Nanobody design against an ASCH domain-containing protein

Target, an ASCH domain-containing protein from the Terrabacteria group: MSGVYERWRFGTDNDKLVKLVLNGDKRATTSLYDEYVTNNEKVPKVGDRSIILFDDGRDACLIENVEVIVTEFKNITEDLAFIEGEGDKSLAYYRDEHIRIFKSIDTNFCDESKVVFEVFKVVEKYDF

Starting nanobody, numbered sequentially along the chain: EVQLVESGGGLVQAGGSLRLSCVASGITIGSRAMAWYRQPPGNERDWVATIWGDITRYADSVKGRFTVSRDNAKNTLYLQMNSLEPEDTATYYCWDFRNDIWGQGTLVTVSS

This is the structural model for those sequences.
């Protein structure tokens, strides 16, 4: 089997977010559901493994999805925002940051827009 | 100290029903994100169901047969399992997302 795990970056501020993953503060990530549809990509599922990269292309860690929630943005609760683990881990920070990002991708983004919320665990940290 | 203690497992015939409990201490379950997993003998843990707020999600293999719920007065998460099949035989674990804490598990054996 010649399978290679999906390899990806968070985007803006990637290395900052990677460090949060490596130190255990960031345990989830949020993406727009419509991007999977538009790109004809499978929506992530529980058990999927992927490699998160540093900005310079080095492998940072292998992660495995332990939960995948497809829901409307308004349904992301304080507990889920804490798990996403960015900023002060508050729901207010989570909402403000993701509204800014998602509206830059889709000007029609709103509370009823579907998101994919992936909760993951770090399976292996690579040498770096 | 946060602890989760599962109970309610046992031997049941195929087609039967069983309700598992997960009692929390050191936290209030409230609307927390929590899940049920199971580990069949000799296999890896498989996801079963997740609840957060009032929203639930289920693995395809258990949809329509299993229901996750909670009783905040008892600080307890439940898994109601109906129409049990031999393939449901496993040790069942509850998991608290926020603290990344697992219970010790409760064994369910479904006989044919």

All structures and binding outcomes here are computer predictions, not measurements.

The first candidate combined W52Y in CDR2 with R98K in CDR3 and ranked lower than the starting sequence. Binder W52 had lain against target I69, T71 and L80, while binder R98 formed salt bridges with target E78 and D79. Lysine keeps the charge but lacks arginine's broad hydrogen-bonding group. With no reliable pose for the candidate, neither substitution could be singled out.

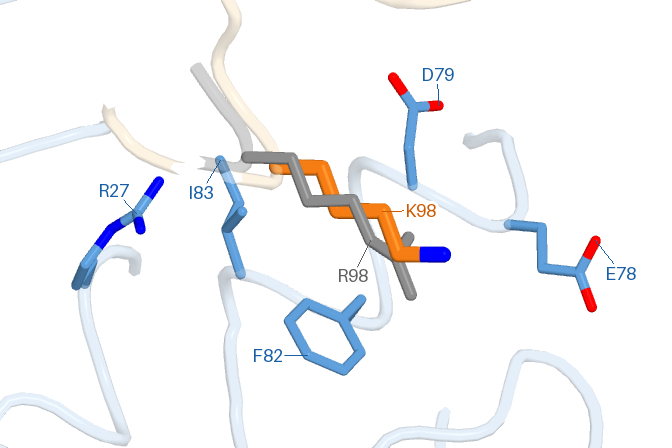
R98K near target R27, E78, D79 and F82, with the old side chain gray, the new one orange and target residues blue. Each close-up shows one of several predicted models, with close polar atoms joined by dashes; the text goes by what most predictions agree on, which may be fewer bonds.

T50I, I55R and R98K together were predicted to bind far more weakly. In CDR2, binder T50 had hydrogen-bonded to target E67, which isoleucine's side chain cannot do, and binder I55 had rested against target N75. The new pose was uncertain, so the lost hydrogen bond was only one possible cause.

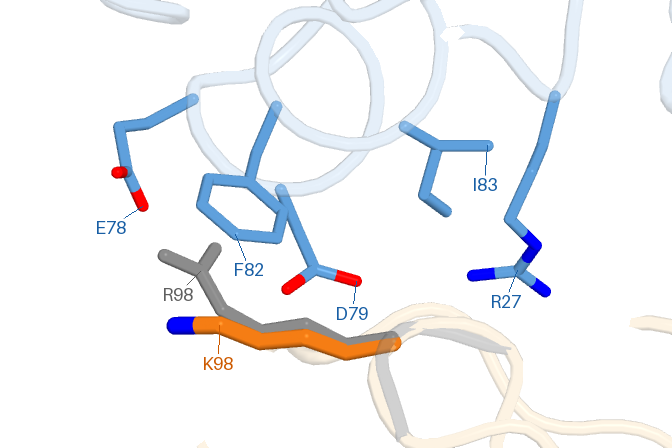
R98K laid onto the earlier design's pose, near target E78, D79 and F82.

The pair T50Y and W95Y also underperformed badly in silico. Binder W95, in CDR3, had only grazed target R27, V66 and V119. Tyrosine at 50 keeps a hydroxyl but puts it on a much larger side chain, perhaps too large beside target E67, though no dependable structure showed this.

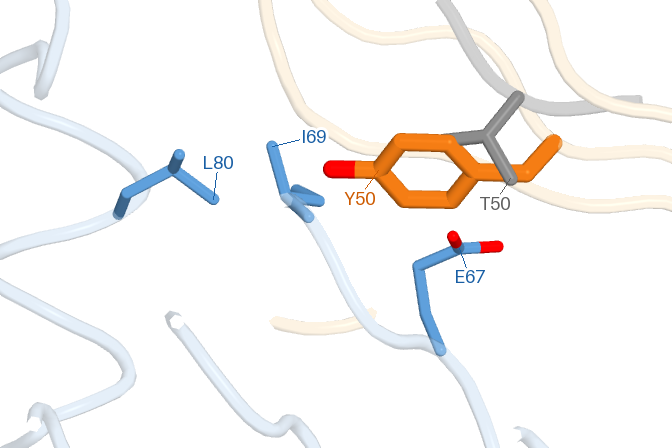
T50Y beside target E67, I69 and L80.

W52F with I55Q was expected to enhance affinity. Binder F52 gave up tryptophan's hydrogen bond to the backbone of target N75 but packed against I69, T71, N75, T77 and L80. Binder Q55 added a hydrogen bond to N75, and binder A33 reached target L80, although binder R98 lost its salt bridge to target D79. A compact ring with a polar neighbor plausibly suited this partly hydrophobic patch. This candidate became the parent sequence.

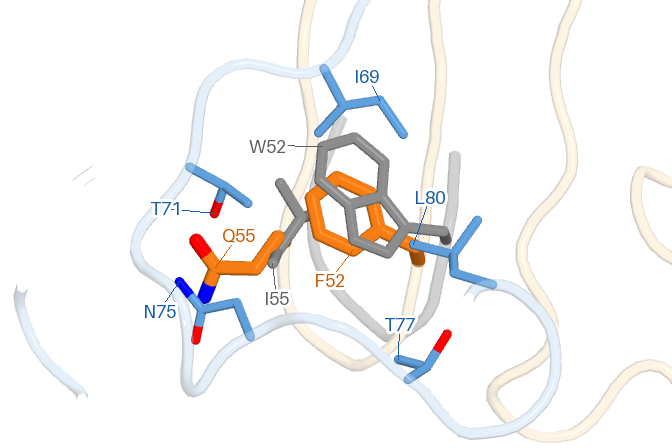
W52F and I55Q among target I69, T71, N75, T77 and L80.

W95L and D100N, both in CDR3, gave a much poorer predicted binder. Binder D100 had lain against target R27, and asparagine removed its negative charge, while leucine removed the ring at 95. The model could not place this candidate convincingly, leaving the cause open.

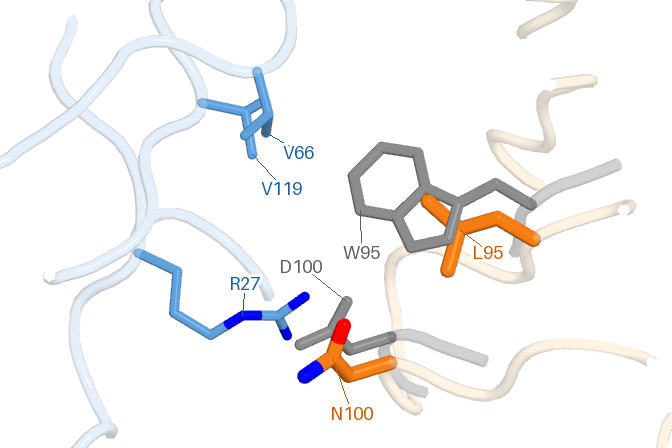
W95L and D100N near target R27, V66 and V119.

W95Y with F97L left predicted binding about unchanged. Binder Y95 remained at the margin of the interface. In CDR3, binder L97 kept the backbone hydrogen bond to target R27 and contact with E67, but lost phenylalanine's packing on L80, I83 and V119. Those contacts were apparently dispensable in this combination. The parent sequence was retained.

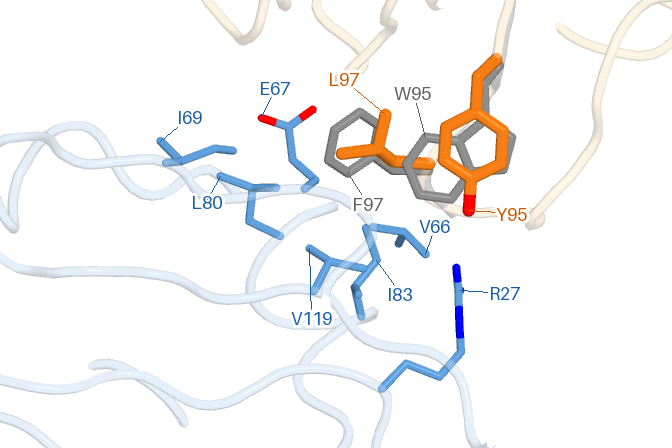
W95Y and F97L near target R27, V66, E67 and I83.

The candidate carrying F52Y and R57Y ranked far lower. In CDR2, binder R57 had hydrogen-bonded to the backbone of target V68 and leaned on I69. Two tyrosines may have been hard to accommodate around I69, but no trustworthy pose was available to check.

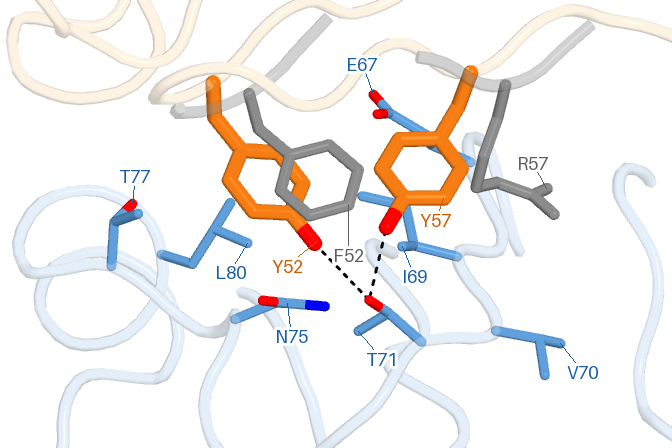
F52Y and R57Y around target I69, T71 and L80.

G53A with D100N was expected to reduce affinity sharply, and its placement was unresolved. Binder G53, in CDR2, had only brushed target T77, so its contacts explained little. Glycine may permit a loop shape that alanine resists, although D100N had already appeared in a much weaker predicted binder.

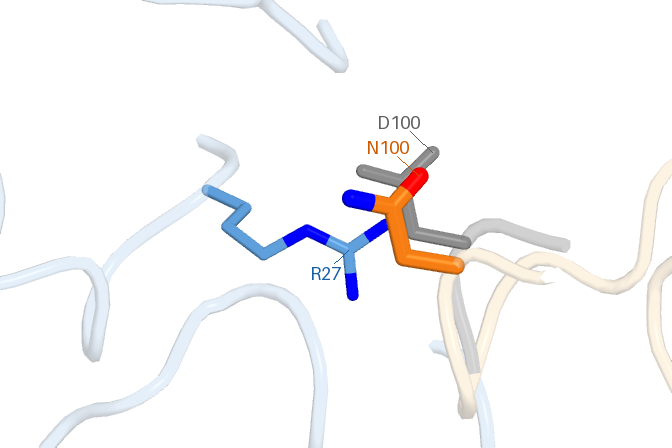
D100N beside target R27.

Combining G53Q, Q55Y and W95K led to far weaker predicted binding. These substitutions replaced the flexible glycine, removed the amide that bonded to target N75, and put a positive charge near target R27. Any could have hurt, and no credible pose emerged to distinguish them.

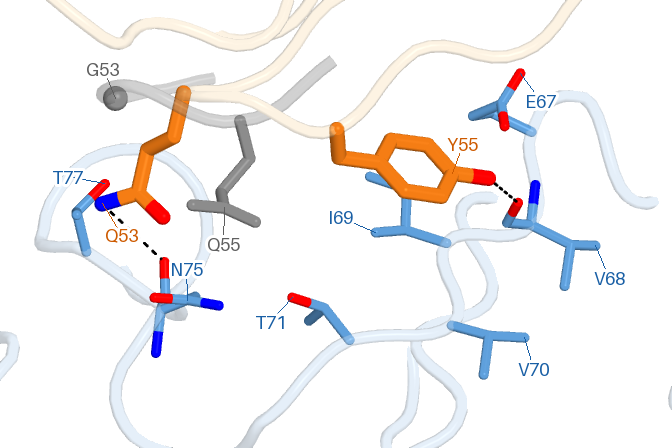
G53Q and Q55Y near target T71, N75 and T77.

F52Y, Q55L and R57N together underperformed the parent sequence in silico. Binder Y52 gained a hydrogen bond to target T71 but no longer packed on N75 or T77. Binder L55 touched target N75 without bonding to it, and binder N57 scarcely reached target V68. The new bond evidently did not offset the losses.

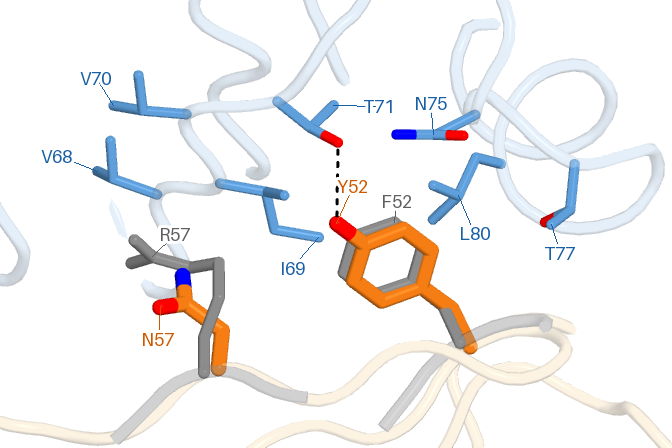
F52Y and R57N near target V68, I69, T71 and N75.

R32P with D100Q ranked far below the parent sequence. Binder R32, in CDR1, had made only glancing contact with target D79, but proline could have distorted its loop. Glutamine changed both length and charge beside target R27. Without a reliable pose, these explanations remained tentative.

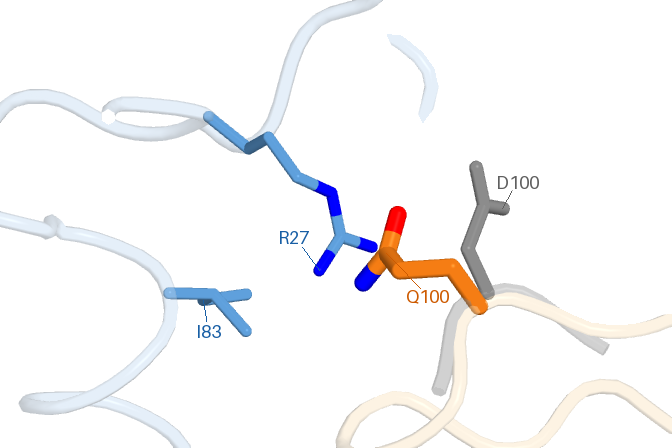
D100Q laid onto the earlier design's pose, near target R27 and I83.

F52L and F97Y likewise made a much poorer predicted binder, with no clear placement. Leucine removed the flat ring that had spanned target I69 to L80. Tyrosine added a hydroxyl where binder F97 had met hydrophobic target L80, I83 and V119, possibly burying a polar group without a partner.

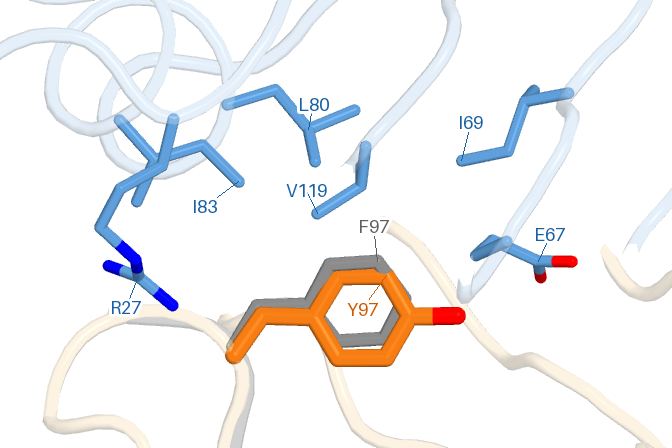
F97Y laid onto the earlier design's pose, near target E67, L80, I83 and V119.

F52Y paired with R57L was predicted to bind more weakly. Binder Y52 again hydrogen-bonded to target T71, while binder L57 kept contact with target I69 but lost the bond to V68. Binder Y37, in the framework, gained a hydrogen bond to target E67. These contacts did not clearly explain the decline, though every candidate with Y52 had ranked lower.

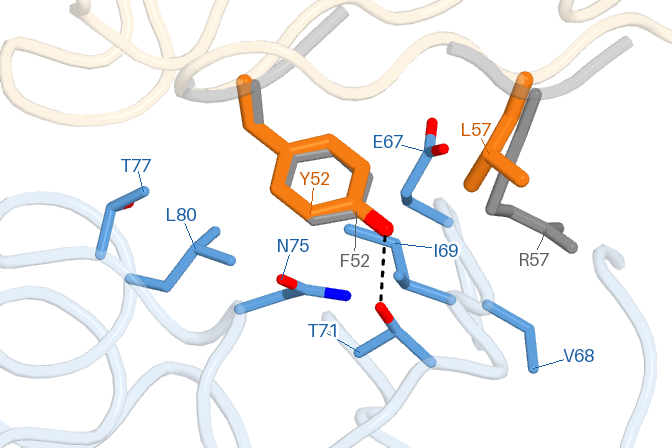
F52Y and R57L near target V68, I69, T71 and L80.

G53R with R98K underperformed heavily in silico and yielded no dependable pose. Binder R98 had packed against target D79 and F82, where lysine might fit less well, and arginine at 53 added bulk near target T77. Both positions had changed in earlier lower-ranking candidates, but never alone.

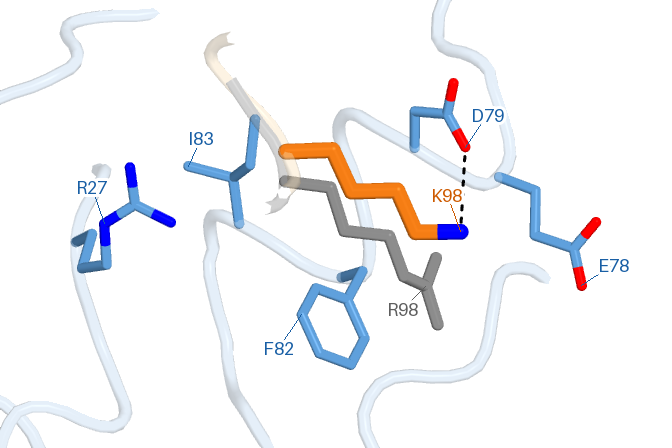
R98K near target D79 and F82.

R57A, W95Y and D100E together ranked higher. Binder A57 still touched target I69, suggesting that arginine's bond to V68 was not essential. Binder Y95 now hydrogen-bonded to target R27, and the longer E100 formed a salt bridge with it. In the framework, binder Y37 switched its hydrogen bond from target V66 to E67, and binder E44 paired with target K121. Binder F97 lost contact with target V119, and binder R98 its backbone bond to R27. No single substitution could be credited, and all three entered the parent sequence.

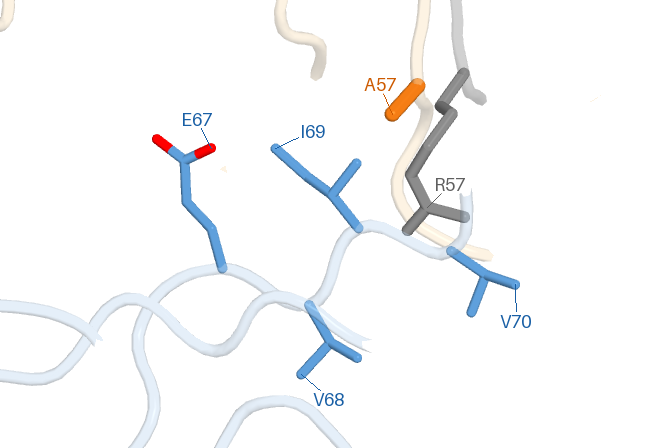
R57A near target E67, V68, I69 and V70.

F97T with R98Y was expected to reduce affinity greatly. Binder F97 had packed on target E67 and I83, while binder R98 lay against target F82 and had regained its salt bridge to D79. Losing both hydrophobic bulk and positive charge plausibly weakened the hold on this helix, though the pose was uncertain.

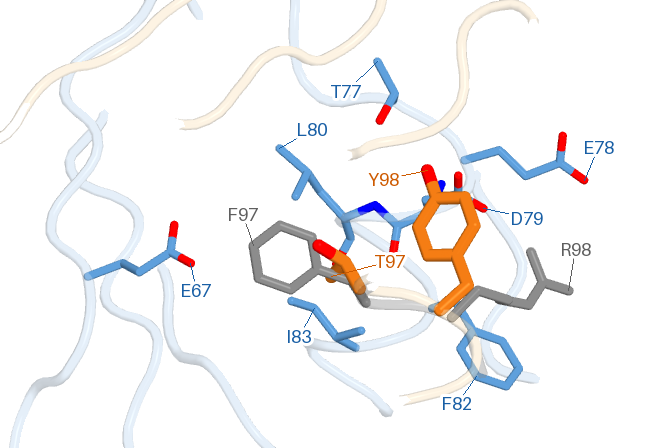
F97T and R98Y laid onto the earlier design's pose, near target E67, D79, F82 and I83.

F97L with E100L was predicted to bind far more tightly. Binder L97 packed on target I83, and binder L100 lay against target R27 without the salt bridge. The backbones of binder L97 and R98 both gained hydrogen bonds to R27. The leucines may have let CDR3 settle closer, with L100 meeting the nonpolar stretch of the arginine side chain. F97L had earlier been part of a neutral pair, so the gain may have depended on L100 or the surrounding substitutions. Both were kept.

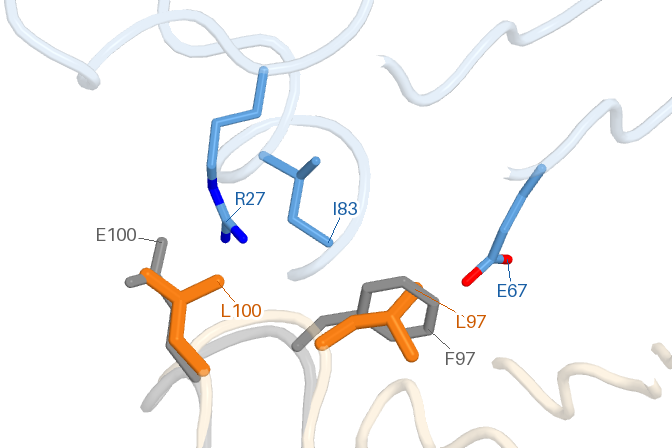
F97L and E100L near target R27, E67 and I83.

This candidate was the best overall and a far better predicted binder than the start, with a confidently modelled interface. It carried W52F, I55Q, R57A, W95Y, F97L and D100L.

Final sequence: EVQLVESGGGLVQAGGSLRLSCVASGITIGSRAMAWYRQPPGNERDWVATIFGDQTAYADSVKGRFTVSRDNAKNTLYLQMNSLEPEDTATYYCYDLRNLIWGQGTLVTVSS

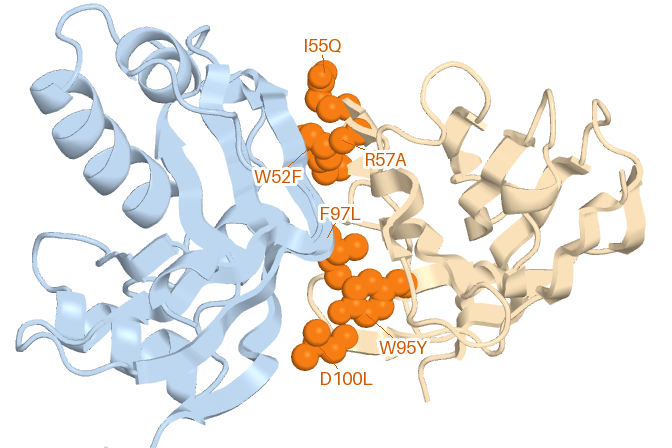
The final complex, with the target pale blue, the binder pale orange and side chains that differ from the start as orange spheres.

For this target, the predictions favor phenylalanine at binder position 52 against the target's I69 to L80 patch, glutamine at 55 bonding to target N75, and a small residue at 57 beside target I69. Binder Y37, W47 and T50 supply hydrogen bonds to target E67, the backbone of binder A33 bonds to target D79, and binder E44 pairs with target K121. In CDR3, the predictions favor arginine at 98 against target D79 and F82, and leucines at 97 and 100, with the loop backbone bonding to target R27. Tyrosine is accommodated at 95.

The predictions argue against replacing binder T50, G53 or R98, and against tyrosine at 52, polar side chains at 97 and amides at 100. Because every substitution was tested alongside others, these preferences are inferences from combinations.